# Mutating a minibinder against a putative restriction endonuclease domain

The target was a bacterial protein annotated as containing a putative restriction endonuclease domain. Its site comprised exposed β-strands, the N-terminal loop, and neighbouring loops and helices.

Target sequence: MSTQPVRRLSPAEYLAIERAADFKSEFYAGEMFAMAGASRKHNLITLNVGAELRSALKNRTCEVYPSDMRVKVEATGLYTYPDVVVVCDPPEFDDQHADTLLNPTVLIEVLSDSTERYDRGRKSGHFRRIPSLKEYVLVAQNEPRIEHFARQAGEHWLLTDAAGPDAVLELPALDCKLSLAEIYARVEFDPADPQSPSEPTEPRRPPR

Starting minibinder, 77 residues: MRLSYLEFYRKLQRKYGSDFFDEDADFPYFLAILLFFLSRKRINPHEYFDGADSEEEVYDRLERDFLRYLRKRRRRR

Structure prediction before any mutation:
Amino acid sequence: MSTQPVRRLSPAEYLAIERAADFKSEFYAGEMFAMAGASRKHNLITLNVGAELRSALKNRTCEVYPSDMRVKVEATGLYTYPDVVVVCDPPEFDDQHADTLLNPTVLIEVLSDSTERYDRGRKSGHFRRIPSLKEYVLVAQNEPRIEHFARQAGEHWLLTDAAGPDAVLELPALDCKLSLAEIYARVEFDPADPQSPSEPTEPRRPPR
Amino acid sequence: MRLSYLEFYRKLQRKYGSDFFDEDADFPYFLAILLFFLSRKRINPHEYFDGADSEEEVYDRLERDFLRYLRKRRRRR
């Protein structure tokens, strides 16, 4: 009884399955992956980001998509659902179904415990292979912090951080700025952070 | 933490043998039955991540539910 190589899915087989399914899945190298659910905090941040971008871009031709726009990385064969997708050029799709975007301008991921290592590592490597992609954004959900990667000349990417509730995320490719206060509106951070609202005014003990 | 349907199939093959499913079934056919099971039971696969401490736990939860389904399916055939 042979344990011979298992036949993998083609992209066409994946898409046929995915389009008929009641739930989303990602695809890479012949494998389909179930997606983890999104927490309350993840959902709030994602919607806040989308809403702020929609408002900031109202006088531009850019389109802002929520997490239901499938993105294909042609160079690597990854199919995935980024949390927020912005496309400022005429959208290009993989086929006549118009459900798989090829040319995002900006991709935004809201980090979760289950995805953070993948989003920072292998997934970012895939996205850097998208010729149209100018910016890649990682939004923390456990503190008011955003990492911003901007494409430079010569295949270089510039990393900058925006941290703190009064900070501003600049998105040069979109000619807009987003307040972290709005991105994190109504988001509460873990109780281990001593900056919880309504705390009494007693001095805090310094960290050891 | 990720749930790969191919790795799930390989896990079941290692644990129960290459004939654990239908005779001559390949991975795409296995996957079709697995996804049909999830859809019929109205299980969104992300539910298997809730409260799981490891990928192994996610796979074990899916295995428990799917094997129960396969036992019932076998009786109908």
């Amino acid at each position: 009884m042979s344990t011979q190589p298992v036949r993998r899915l083609s992209p066409a087989e994946y898409l046929a399955i995915e389009r008929a399914a009641d739930f989303k899945s990602e695809f890479y190298a012949g494998e389909m992956f179930a997606m983890a659910g999104a927490s309350r905090k993840h959902n709030l941040i994602t919607l806040n980001v989308g809403a702020e971008l929609r408002s900031a871009l109202k006088n531009r031709t850019c389109e802002v998509y929520p997490s239901d726009m499938r993105v294909k990385v042609e160079a690597t064969g990854l199919y995935t659902y980024p949390d927020v997708v912005v496309v400022c050029d005429p959208p290009e799709f993989d086929d006549q179904h118009a459900d798989t975007l090829l040319n995002p301008t900006v991709l935004i991921e809201v980090l979760s415990d289950s995805t953070e290592r993948y989003d920072r590592g292998r997934k970012s490597g895939h996205f850097r292979r998208i010729p149209s992609l100018k910016e890649y954004v990682l939004v923390a959900q456990n503190e008011p912090r955003i990492e911003h990667f901007a494409r430079q000349a010569g295949e270089h990417w510039l990393l900058t951080d925006a941290a703190g509730p009064d900070a501003v995320l600049e998105l040069p490719a979109l000619d807009c700025k987003l307040s972290l206060a709005e991105i994190y509106a109504r988001v509460e951070f873990d109780p281990a952070d001593p900056q919880s609202p309504s705390e009494p005014t007693e001095p805090r003990r310094p960290p050891r | 933490m990720r749930l790969s349907y191919l790795e799930f199939y390989r896990k079941l093959q290692r644990k129960y043998g290459s004939d654990f499913f239908d005779e001559d079934a390949d991975f795409p056919y296995f996957l079709a039955i697995l996804l049909f099971f999830l859809s019929r039971k109205r299980i969104n696969p992300h539910e298997y991540f809730d409260g799981a401490d490891s990928e192994e736990e996610v796979y074990d939860r899916l295995e428990r539910d799917f094997l129960r389904y396969l036992r019932k399916r076998r009786r109908r055939r």

All structures and binding effects described here were computed, not measured. Each variant was compared with the parent sequence, the best design up to that point.

## 1. R2Q+F27L+L38V

R2Q+F27L+L38V scored far below the parent sequence, and no reliable complex emerged. Binder R2 had formed a salt bridge with target E26, while F27 had rested on target V6 and L9, and L38 on target F23. Removing the charge and shrinking both hydrophobic residues could each have contributed.

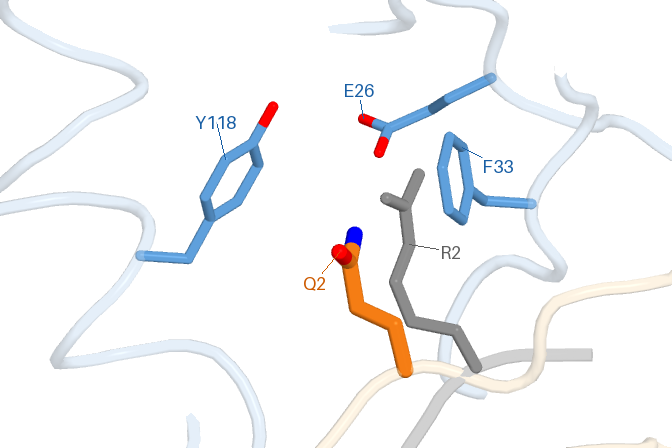
R2Q near target E26, F33 and Y118, with the old side chain gray, the new one orange and target residues blue. In every panel, a dashed line is a polar contact in that particular model; the description keeps to bonds found in a majority of the models.

## 2. Y5F+I43A

Y5F+I43A was expected to hurt binding severely, leaving the placement uncertain. Binder Y5 had paired its backbone with target M32 and lain against M32 and A34; I43 had only grazed target F23. Phenylalanine retains the ring and backbone, so these contacts offered no clear explanation.

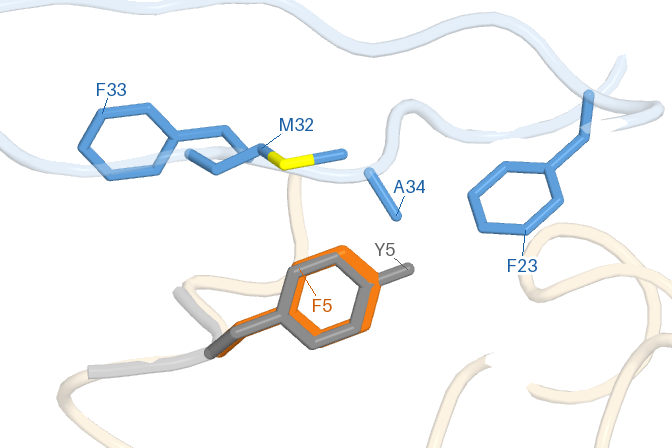
Y5F with target F23, M32, F33 and A34.

## 3. L6Y+F21L

L6Y+F21L scored above the parent sequence and replaced it. In the binder's first helix, Y6 touched target V6, R8 and E31, as leucine had. A ring with a polar tip may suit this partly charged patch, but F21L, which had no lasting target contact, could also have mattered.

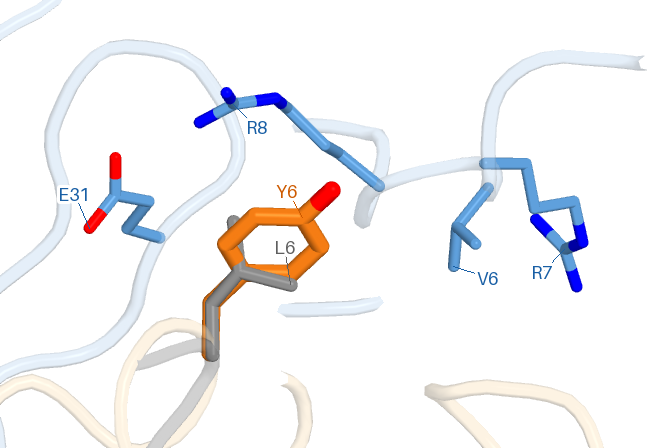
L6Y with target V6, R7, R8 and E31.

## 4. L3A+L31V

L3A+L31V fell far below the parent sequence. On the binder's strand, A3 kept the backbone hydrogen bond to target A34 but lost the side-chain contact. Binder V31, in the second helix, left target L9 for I17 and M32, suggesting that the smaller side chains altered the fit.

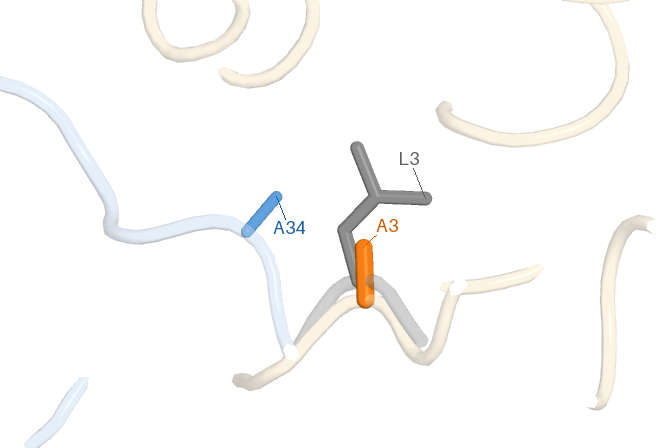
L3A beside target A34.

## 5. R2Y+E7R

R2Y+E7R was expected to hurt. Binder Y2 still lay against target F33 and Y118 but could not form the salt bridge to E26. E7R removed a like-charge pairing with target E31, yet arginine hardly reached that residue. The lost bridge plausibly outweighed any relief.

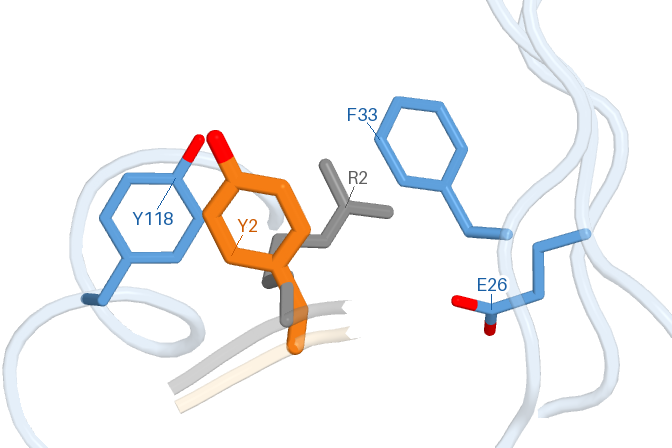
R2Y with target E26, F33 and Y118.

## 6. D24F+S39E

D24F+S39E scored far below the parent sequence and could not be placed with confidence. Binder S39 had hydrogen-bonded to target D22, which glutamate might repel. D24F also put a hydrophobic ring at a binder loop position that had no stable target contact.

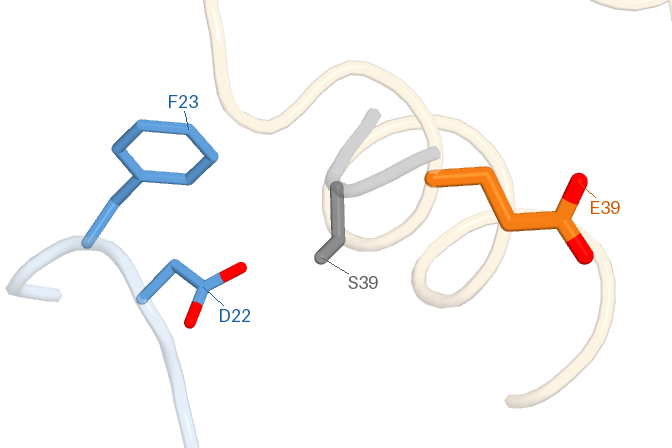
S39E, overlaid on the parent's pose, with target D22 and F23.

## 7. Y5R+D24W

Y5R+D24W was expected to hurt badly, and no dependable pose was found. Charged arginine probably suited the nonpolar target M32 and A34 less well than binder Y5 had. The bulky tryptophan in the binder's loop was another possible cause.

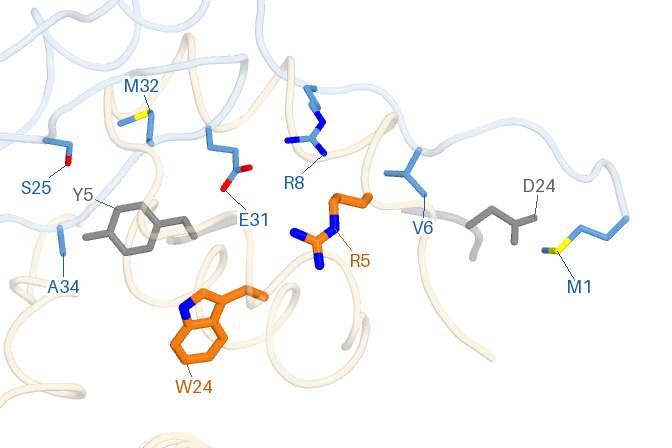
Y5R+D24W, overlaid on the parent's pose, with target residues including V6, S25, M32 and A34.

## 8. R2N+S39F

R2N+S39F scored far below the parent sequence. Short, neutral binder N2 kept target F33 but lost E26 and Y118, and F39 gave up the hydrogen bond to target D22. New contacts from binder L35 and F49 apparently did not compensate.

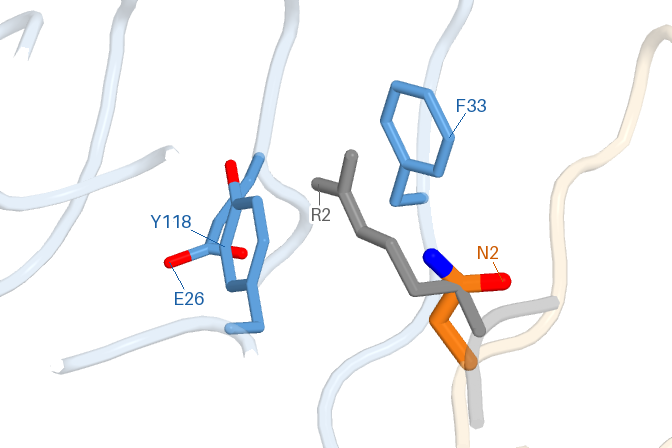
R2N with target E26, F33 and Y118.

## 9. R2K+L3Y

With R2K+L3Y, the variant scored far below the parent sequence and had no trustworthy pose. Lysine kept the charge that had paired with target E26, but lacked arginine's flat guanidinium group. Alternatively, tyrosine may have been too large where binder L3 had met target A34.

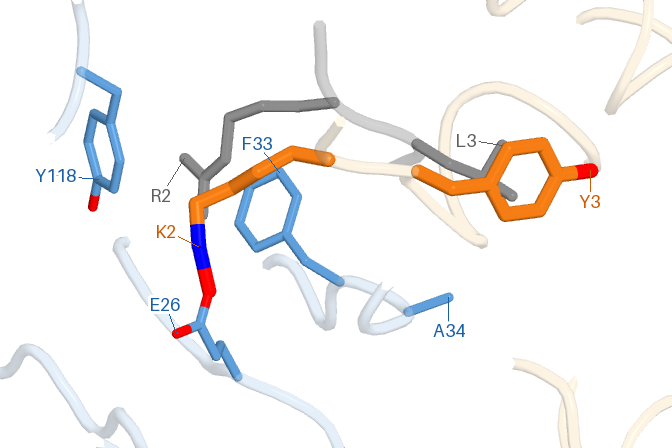
R2K+L3Y with target E26, F33, A34 and Y118.

## 10. F27N+L67V

F27N+L67V was expected to hurt. Binder F27 had rested on target R8 and L9; N27 touched V6 and L9 and hydrogen-bonded to the R7 backbone. That bond may have been a poor exchange for the ring, although L67V, without steady target contact, could have affected the binder's fold.

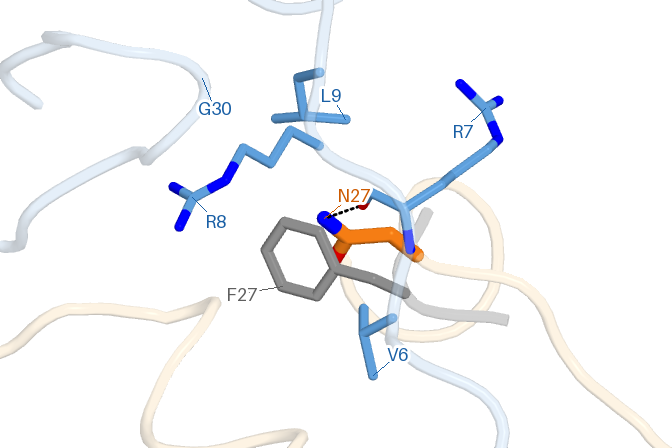
F27N with target V6, R7, R8 and L9.

## 11. L3I+S39R+N44R

L3I+S39R+N44R scored above the parent sequence and was carried forward. Binder I3 kept only the backbone bond to target A34, R39 lost the hydrogen bond to target D22, and R44 left target F23. Meanwhile, binder L35 gained target F23, and F49 gained A34 and M35. This packing may have helped, but it had also appeared in variant 8, so it did not fully explain the result.

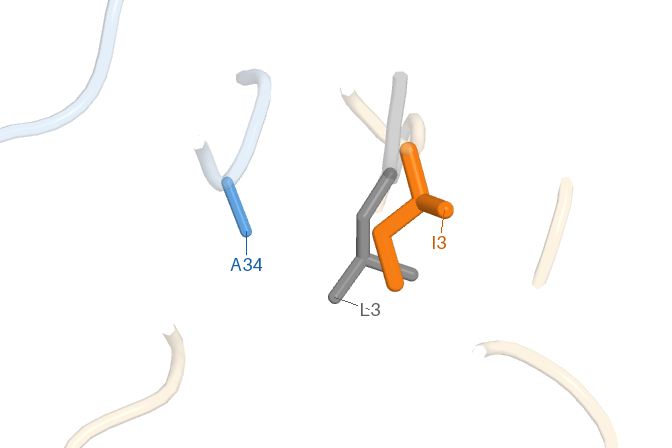
L3I beside target A34.

## 12. Q13R+F49I

Q13R+F49I scored about level with the parent sequence, which was retained. In the binder's third helix, I49 held target A34 and A36 but lost M35, while binder R13 newly brushed target V6. A smaller hydrophobic residue seemed tolerable at position 49.

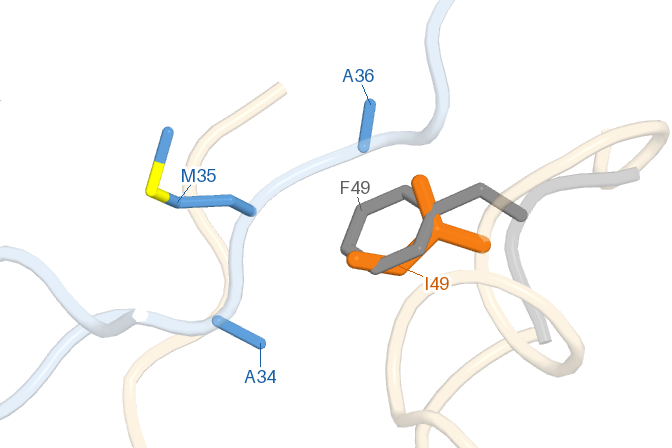
F49I with target A34, M35 and A36.

## 13. R2S+F27L

R2S+F27L was expected to hurt substantially. Binder R2 had bridged to target E26, hydrogen-bonded to Y118 and lain against F33 and M35; serine merely skimmed F33 and A34. Binder L27 kept the contact with target L9, making position 2 the likelier cause.

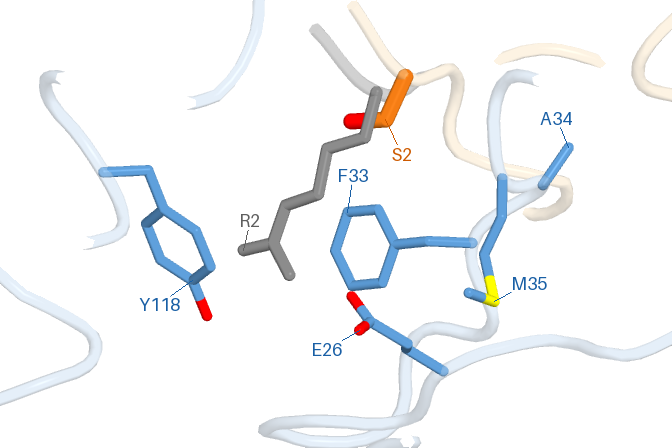
R2S with target E26, F33, M35 and Y118.

## 14. L35F+E47D

L35F+E47D was expected to make little difference and was not kept. Binder F35 extended leucine's contact with target F23 to I17, A21 and M32, while position 47 stayed off the interface. Binder R2 lost its hydrogen bond to target Y118, perhaps offsetting the broader packing.

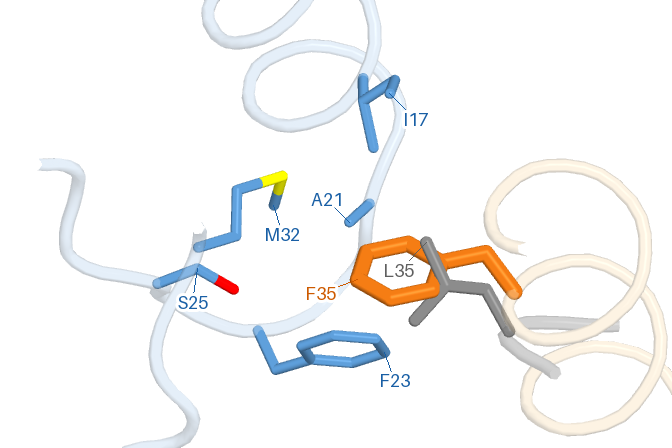
L35F with target I17, A21, F23 and M32.

## 15. Y9F+H46S

Y9F+H46S scored above the parent sequence and took its place. Binder F9 stayed on target V6, a nonpolar partner with no use for a hydroxyl. Binder S46 kept target A36 but lost G37. A small residue may fit that loop more easily, though neither mutation was tried alone.

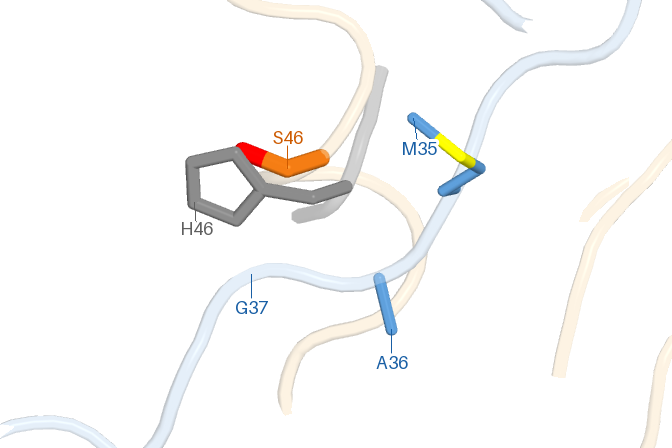
H46S with target M35, A36 and G37.

## 16. R2E+P45I

R2E+P45I scored below the parent sequence. Binder E2 still touched target F33 and M35 but lost Y118 and set a negative charge beside E26. Repulsion probably outweighed the contact with target A34 that binder I45 added to proline's contact with F23.

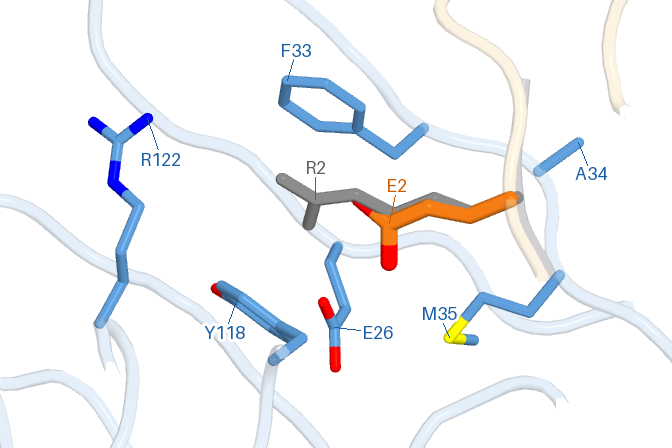
R2E with target E26, F33, M35 and Y118.

## The final design and the target's preferences

Variant 15 was the best overall, carrying L3I+L6Y+Y9F+F21L+S39R+N44R+H46S. It scored far above the starting design, with a confidently predicted interface.

Final sequence: MRISYYEFFRKLQRKYGSDFLDEDADFPYFLAILLFFLRRKRIRPSEYFDGADSEEEVYDRLERDFLRYLRKRRRRR

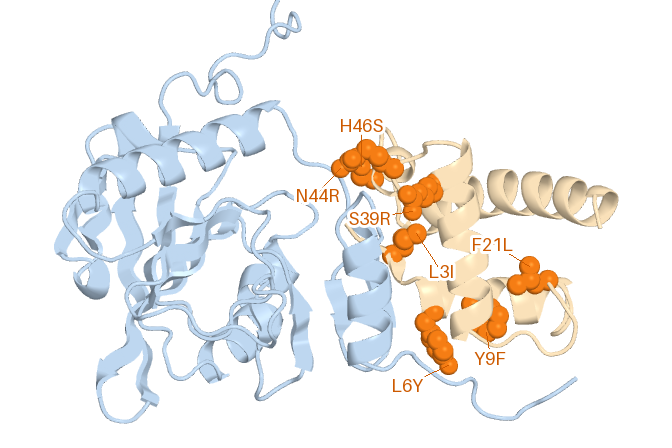
The final complex, with the target pale blue, the binder pale orange and mutated side chains as orange spheres.

The predictions favored a binder whose I3 and Y5 paired their backbones with target A34 and M32, while S4 hydrogen-bonded to target E31. Arginine was preferred at binder position 2, joining target E26 and resting on F33, M35 and Y118. Every replacement scored lower, though always alongside another mutation.

Around this strand, the models favored mostly hydrophobic cover. Binder Y6 and F9 met target V6, and F27, P28 and L31 covered target L9. Leucine or phenylalanine at binder position 35 suited target F23, and phenylalanine or isoleucine at 49 suited target A34 and A36, with a small serine accepted at 46.

Changes to avoid, on the evidence of combined mutations, were replacing binder R2 or Y5, shrinking F27 or L31, putting alanine or tyrosine at position 3 or a large aromatic at 24, and placing acids beside target E26 or D22. Extra contacts alone did not reliably improve predicted binding.